Q: The target is a HIT domain-containing protein from Clostridium kluyveri, or possibly one domain of it, with this sequence: MFGCSFCSEINNDDYNNLIDKITYPAIGLNDRIVYETKNWVVMPTLGGFIKGYLLIVTKQHFISISTCPEELFSELEYLVKAVKRVFINVYNSPAIMFEHGAISQFKRGGCCVDHVHLHILPYNGDIIGEIIKDDTKHELVKSFYDVKNVVIKHNNPYIFYEDNFGRRYVLFNKYFPSQYIRKIVCNKLGISEHWDWRSKFFLENMVDTIKDVRNLKWGV

The starting design is a 91-residue minibinder: SKEKEEREESLKIVEELKKIVKEAKGKLSEEERKEIVEKMEKLLEAAARLGLIIEQEEVLFKEAIERIKKGENSKDQIKGLINIFRYLFKR

The predicted pose of the binder on its target:
């Protein structure tokens, strides 16, 4: 996909994004993918302020979970379970998971990149109270099929959030700022000035996460 | 112009870097690494001075050069960085 940094990285498309091309020499590696399935890759994020902070990314370009083909969702559920197992075994922690979901290139909400990437990170705390403000509407869902159906019904950009107990929310607000969930987590961690992945990369966490998880059996 | 002259001098440094990596047998020696680091630091400073990179890119370049100084990069990664510098000074 033209202009998509994830497509360029995953599919070796010619894309003139210097940050991606410089990152690998900066971490001394040739790639950051730690696990992959038929349709998904797992990699640590730039701006990973916690060790184990991973992205689950589609190999093909889809805008968000809400536009993703449904046949990919059973594979995703197995992968999420595998990531959670790794977090328990390696970091002794449950996970939270989220997506800033665009529904088109013109209805992005708080989404910075319009290629499916689920954030999943070790975190033993619930932030639902900080996510929900007076004007926030939400629905509890059980599956990614439900996420897609709820978003189609509302026809708005959304936040998908799974808490540390596995409860899943689809949230809507007139306005979600860019990187909203990251800001909340950084505030809870006492590093509220480091939420912007473009200004603080946490490259040491990326390297450590790769070392921690790349050579594990992920139980698939 | 002074900008054109600085770009041309920088491209000469790029060609010197290419030669060092091409002529190296196997692993880079400590002397080869030091020369590469010195030349890349000059290129990075010039790229910043000429406005060819943004702050975020400069941070990543500094991290990459530091790893080369420690012997932590492969020759392919060093070649990749050299190609990025060439691109910057040619565009």
């Amino acid at each position: 996909m033209f202009g998509c940094s994830f497509c360029s990285e995953i599919n070796n498309d010619d894309y003139n994004n210097l940050i991606d091309k410089i990152t690998y020499p900066a971490i001394g590696l040739n790639d950051r993918i730690v696990y992959e399935t038929k349709n998904w890759v797992v990699m640590p994020t730039l701006g990973g302020f916690i060790k184990g902070y991973l992205l689950i990314v589609t190999k093909q370009h889809f805008i968000s979970i809400s536009t993703c083909p449904e046949e990919l969702f059973s594979e995703l559920e197995y992968l999420v379970k595998a990531v959670k197992r790794v977090f328990i075994n390696v970091y002794n922690s449950p996970a939270i998971m989220f997506e800033h979901g665009a529904i088109s290139q013109f209805k992005r909400g708080g989404c910075c990149v319009d290629h499916v990437h689920l954030h999943i990170l070790p975190y033993n705390g619930d932030i639902i109270g900080e996510i929900i403000k007076d004007d926030t509407k939400h629905e509890l869902v059980k599956s990614f099929y439900d996420v897609k159906n709820v978003v189609i019904k509302h026809n708005n950009p959304y936040i998908f959030y799974e808490d540390n107990f596995g409860r899943r929310y689809v949230l809507f607000n007139k306005y979600f700022p860019s990187q909203y969930i990251r800001k909340i987590v950084c505030n809870k961690l006492g590093i509220s000035e480091h939420w912007d992945w473009r200004s603080k990369f946490f490259l040491e966490n990326m390297v450590d996460t790769i070392k921690d998880v790349r050579n594990l059996k992920w139980g698939v | 112009s002074k900008e054109k002259e600085e770009r041309e001098e920088s491209l000469k440094i790029v060609e010197e870097l290419k030669k060092i990596v091409k002529e190296a047998k196997g692993k880079l020696s400590e002397e080869e690494r030091k020369e590469i680091v010195e030349k890349m630091e000059k290129l990075l400073e010039a790229a910043a001075r000429l406005g060819l990179i943004i702050e975020q890119e400069e941070v990543l370049f500094k991290e990459a050069i530091e790893r080369i100084k420690k012997g932590e990069n492969s020759k392919d990664q060093i070649k990749g960085l050299i190609n990025i510098f060439r691109y910057l000074f040619k565009r």

How does it sit on the target?

A: All structures and binding effects here are model predictions, not experimental findings. The binder's helix 3 lies across the target's helical residues L18, I19, I22, P25, A26 and L203 and reaches R198 and F201 in a target loop. Helix 4 runs alongside, meeting target L18, K21, P25 and G28. Binder R67, N73 and Q77 add hydrogen bonds around that stretch of the target.

Q: What does I84R in the binder's helix 4 do?

A: Computed binding goes down sharply. I84 rests against target K21, and with arginine there is no reliable pose to inspect. A positive charge beside that lysine is a plausible cause.

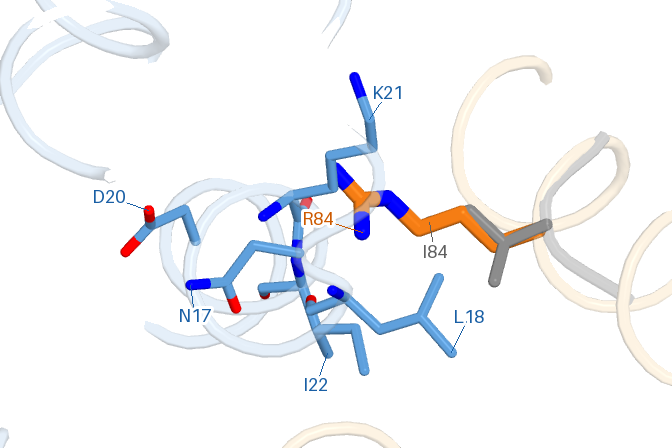
I84R overlaid on the earlier pose near target L18, K21 and I22, with the old side chain gray, the new one orange and target residues blue. Throughout, dashed lines are the polar contacts of just the one model drawn; the discussion ignores those that don't recur across predictions.

Q: And F61D, in helix 3?

A: The design ranks worse. F61 lies against target I22, while the aspartate version cannot be placed with confidence. A short, charged side chain probably makes a poor cover for that hydrophobic residue.

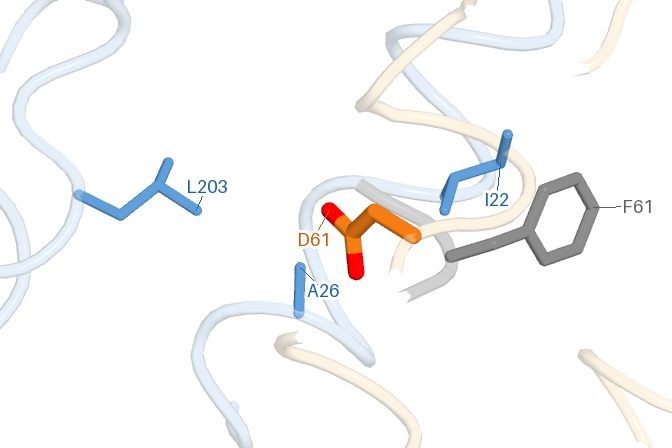
F61D overlaid on the earlier pose, with target I22, A26 and L203.

Q: How does V59N fare?

A: Predicted affinity rises, making this the best design so far. Valine leans on target F201, whereas asparagine hydrogen-bonds to the backbone of target R198 and touches S199. The pose shifts too: binder E63 gains packing and a backbone hydrogen bond at target F201, and E57 reaches target I19, though some packing elsewhere is lost. A short amide seems well suited to the loop's exposed backbone.

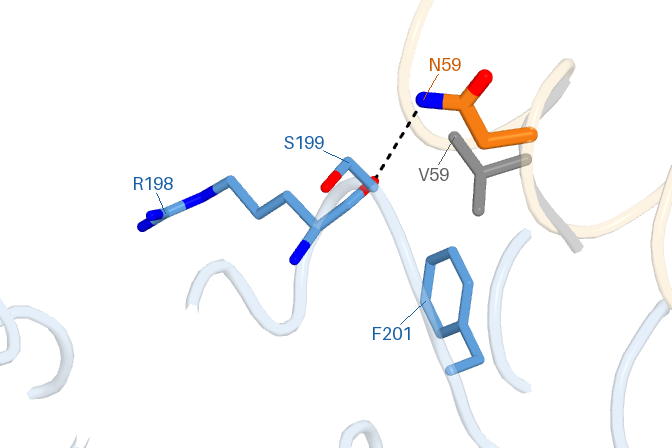
V59N near target R198, S199 and F201, with the old binder overlaid on the new pose.

Q: With N59 in place, what about L60F?

A: It is predicted to bind much more weakly. L60 nestles among target I19, I22, F201 and L203, and phenylalanine yields no dependable pose. The ring is hydrophobic too, so the likely trouble is its size and shape.

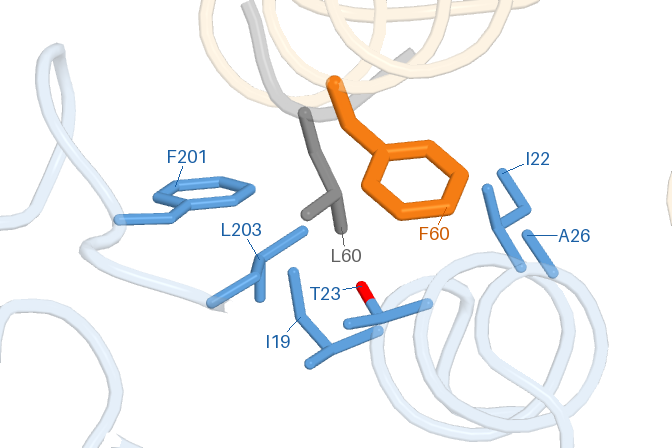
L60F with target I19, I22, F201 and L203.

Q: What happens with Q56A?

A: Computed binding goes up, and A56 joins N59 in the best design so far. Glutamine touches target I19 and R198 in the current pose, while alanine touches only R198. The contacts alone don't explain the gain, though alanine favors helices and may fit more easily here.

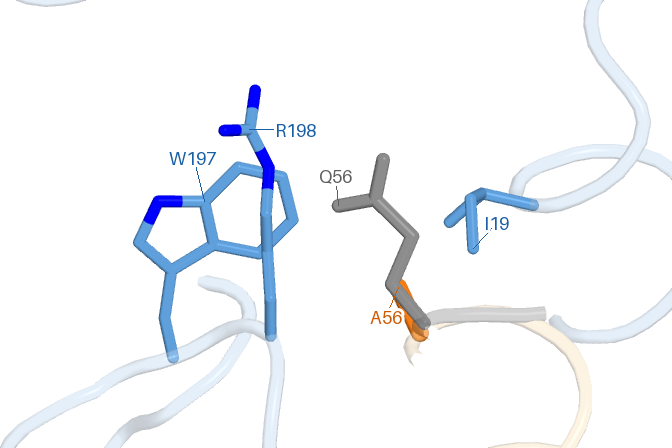
Q56A with target I19, W197 and R198.

Q: What if the binder takes N59E?

A: Predicted affinity falls steeply. Asparagine hydrogen-bonds to the backbone of target R198 and rests on S199, but glutamate leaves the pose uncertain. It is longer and charged, and it cannot donate a hydrogen bond to a backbone carbonyl, which may be what this spot rewards.

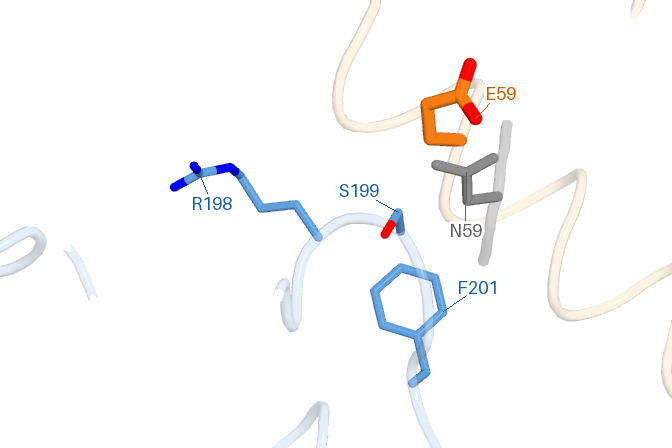
N59E with target R198, S199 and F201.

Q: How does A64I compare with the best design so far?

A: It ranks far worse. Alanine only grazes target A26 and L203. Isoleucine presses on A26, but binder R67 loses its hydrogen bond to that residue's backbone, and binder E57 and L81 lose contact with target I19 and P25, respectively. The extra bulk appears to wedge the surfaces apart.

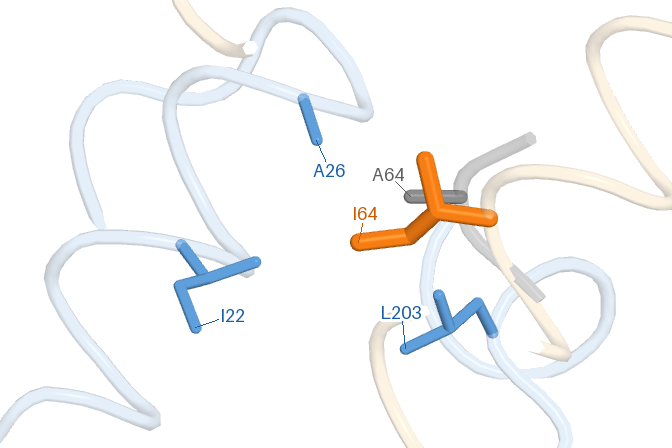
A64I with target I22, A26 and L203.

Q: And A64E at the same position?

A: That is predicted to bind far worse than the alanine version. No trustworthy pose emerges to replace alanine's light touch on target A26 and L203. Together with isoleucine, this suggests a gap with little room, and burying a charge would add to the cost.

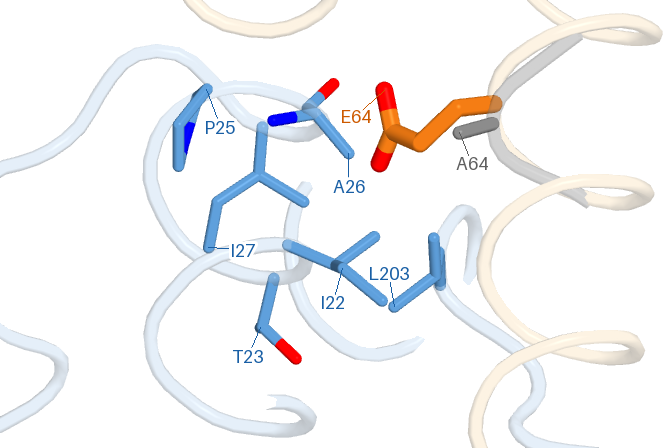
A64E overlaid on the earlier pose, with target I22, A26 and L203.

Q: What comes of pairing E72Y, in a binder loop, with Q77N in helix 4?

A: The design is predicted to bind more tightly, and both swaps carry forward into the best design so far. E72 puts a negative charge near target E204, whereas tyrosine packs against that residue. Q77 rests on target G28, while the shorter asparagine just brushes P25 and G28. Binder A64 also settles onto target A26, and N73 gains a hydrogen bond to the backbone of target P25. Relief of charge repulsion is a reasonable explanation, but neither swap can be credited alone.

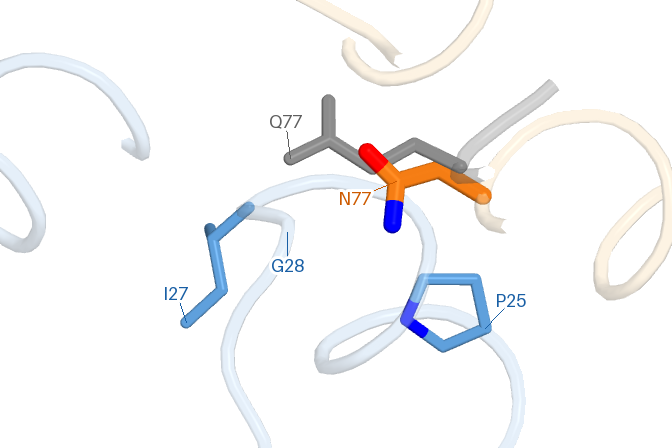
Q77N with target P25, I27 and G28.

Q: What is the effect of L60Q?

A: Computed binding goes down a long way. Leucine fills the hydrophobic patch of target I19, I22, F201 and L203, and the glutamine version has no well-defined placement. Its amide probably lacks partners there. With the phenylalanine result, this suggests that both shape and hydrophobicity matter.

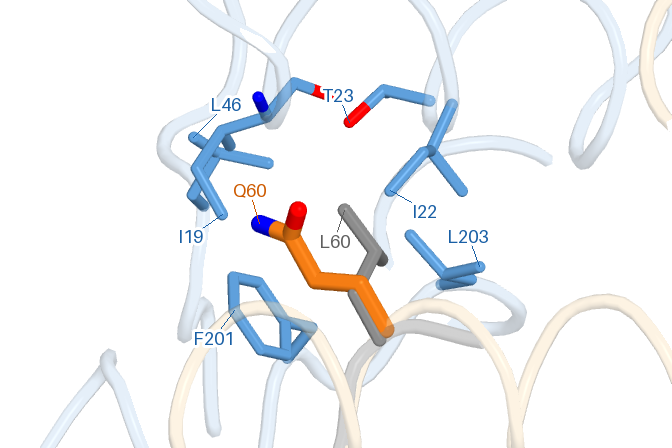
L60Q overlaid on the earlier pose, with target I19, I22, F201 and L203.

Q: How about L81A in helix 4?

A: The design ranks much worse. Leucine sits against the ring of target P25, which alanine scarcely reaches. Losing that hydrophobic cover likely accounts for the drop.

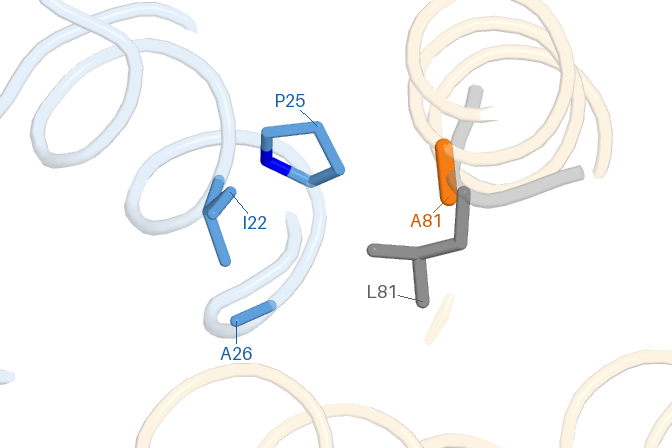
L81A with target I22, P25 and A26.

Q: What do E63D and I84L do together?

A: Predicted affinity falls substantially. E63 hydrogen-bonds to the backbone of target F201, F202 and L203 and packs against F201 and L203. Aspartate keeps only the bond to F201 and the packing on L203. Leucine at binder position 84 touches target K21 and I22, as isoleucine does, while binder N73 loses its bond to target P25. Aspartate's shorter reach is the more visible suspect, but the swaps are not separated.

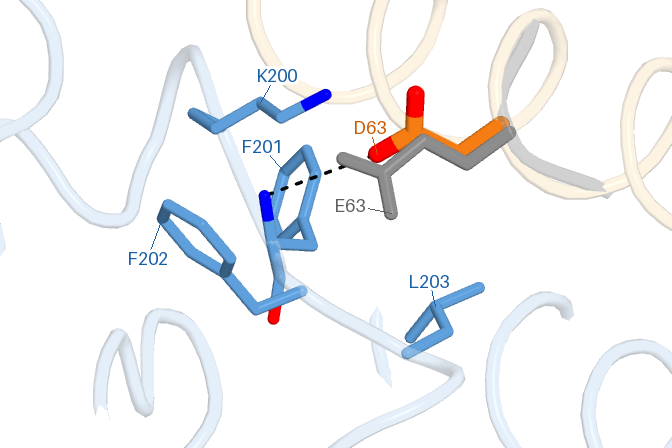
E63D with target F201, F202 and L203.

Q: And L81Q with L88R, both in helix 4?

A: This design is predicted to bind much more weakly. L81 covers target P25 and L88 skims target L18, but after the swaps the pose is unresolved. Both put polar groups by hydrophobic target residues, so either could contribute. The L81A result fits a need for nonpolar bulk at position 81.

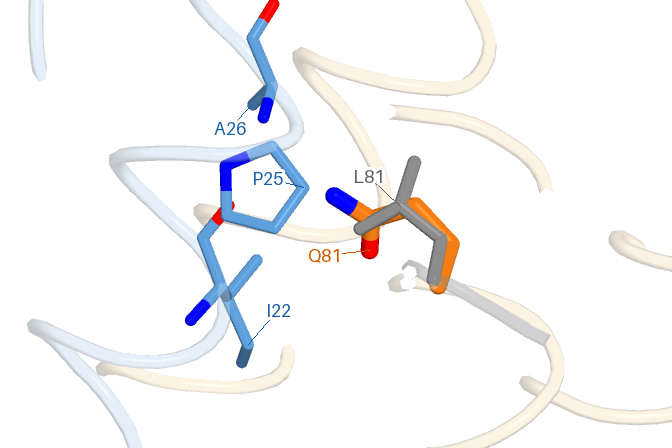
L81Q overlaid on the earlier pose, with target I22, P25 and A26.

Q: Where does E57I in helix 3 land?

A: It ranks far worse. Glutamate lies along target L18, I19 and I22, so isoleucine might seem a natural match, yet it gives no convincing pose. The contacts don't explain this. Perhaps glutamate's flexible stem packs while its charge stays in water, and a branched side chain cannot lie the same way.

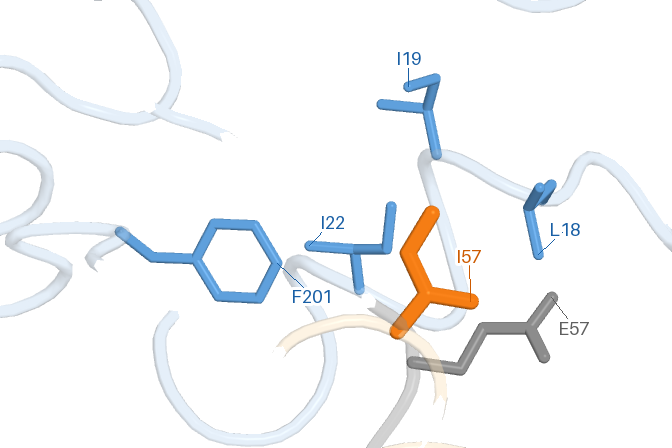
E57I with target L18, I19 and I22.

Q: What does A56K bring?

A: Computed binding goes down. Alanine touches target R198, and lysine adds contact with I19. However, binder A64 leaves target A26, and N73 loses its bond to target P25. Glutamine also reaches I19 and ranks below alanine, so long side chains may disturb the seating, and lysine could be repelled by R198 as well.

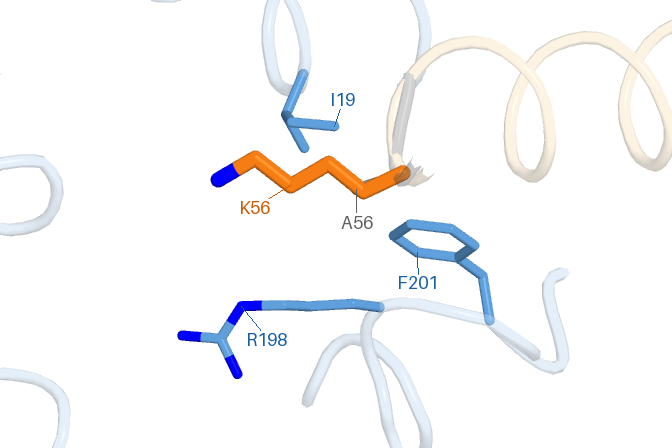
A56K with target I19, R198 and F201.

Q: How does the binder respond to N77L?

A: Its predicted affinity falls markedly. Asparagine hardly meets target P25 and G28, while leucine packs against P25 and A26. Binder K70 gains a salt bridge to target E204, and E63 reaches target K200. But binder R67 loses its salt bridge to E204, Y72 loses its packing there, and A64 comes off target A26. The new hydrophobic contact seems to pull the interface into a less favorable arrangement.

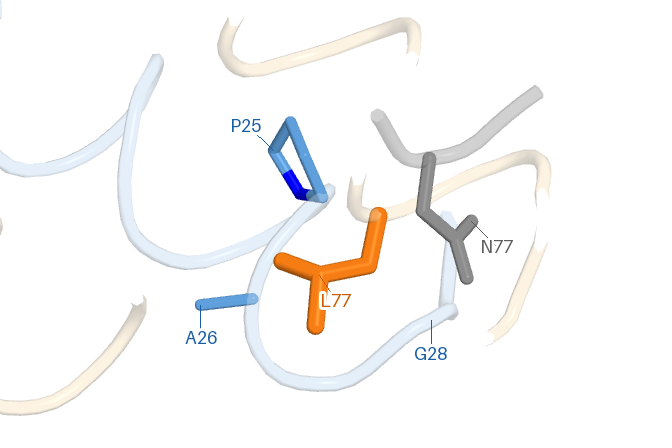
N77L with target P25, A26 and G28.

Q: What about R67N in helix 3?

A: The design is predicted to bind far worse. Arginine hydrogen-bonds to the backbone of target A26, packs against L203 and E204, and forms a salt bridge with E204. Asparagine produces no clear pose, probably because it lacks both the reach and the charge to link those parts of the target.

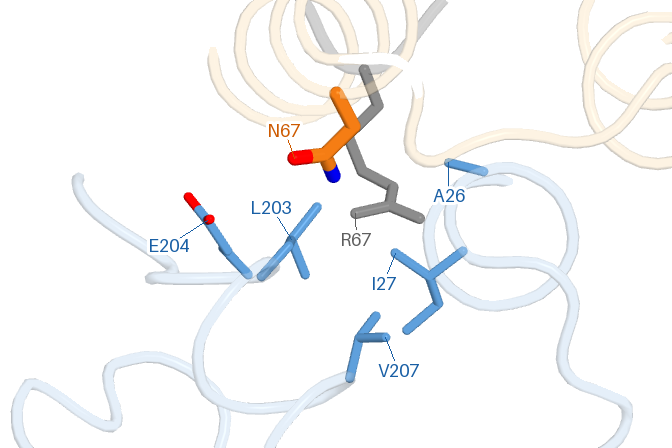
R67N with target A26, L203 and E204.

Q: Which design is best overall?

A: The one carrying Q56A, V59N, E72Y and Q77N ranks far better than the start, and its interface is predicted with confidence.

Its sequence is: SKEKEEREESLKIVEELKKIVKEAKGKLSEEERKEIVEKMEKLLEAAARLGLIIEAEENLFKEAIERIKKGYNSKDNIKGLINIFRYLFKR

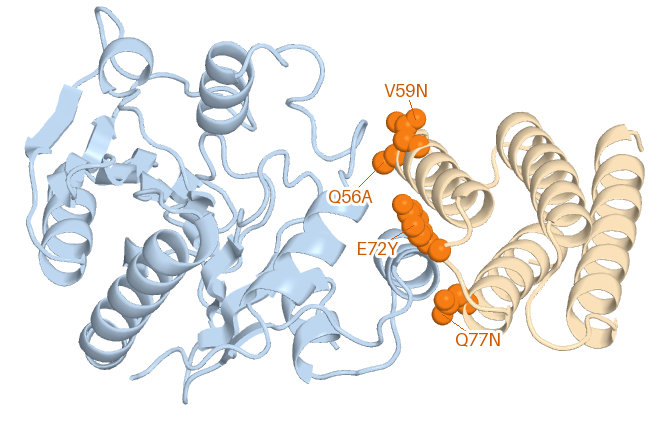
The whole final complex, with the target pale blue, the binder pale orange and side chains that differ from the start as orange spheres.

Q: What does this target want from a binder?

A: The predictions favor a closely fitted hydrophobic center. Binder L60 fills the patch of target I19, I22, F201 and L203, where neither phenylalanine nor glutamine substitutes well. Binder F61, L81 and I84 cover target I22, P25 and K21, and the smaller or charged replacements seen there rank worse. Binder E57 is preferred to isoleucine despite its hydrophobic neighbors.

Around that center, they favor polar side chains of the right length: binder N59 for the backbone of target R198, R67 for target A26 and E204, and probably E63 for the backbone from target F201 to L203. Binder N73 adds bonds to the backbone of target P25 and A26. Y72 beside target E204 and a lightly touching N77 are favored as a pair.

Finally, they favor alanine at binder positions 56 and 64. Things to avoid are extra bulk there, leucine at 77, glutamate at 59 and, probably, like charges facing target K21, R198 or E204. An added contact can lower predicted affinity when it comes at the expense of the neighboring ones.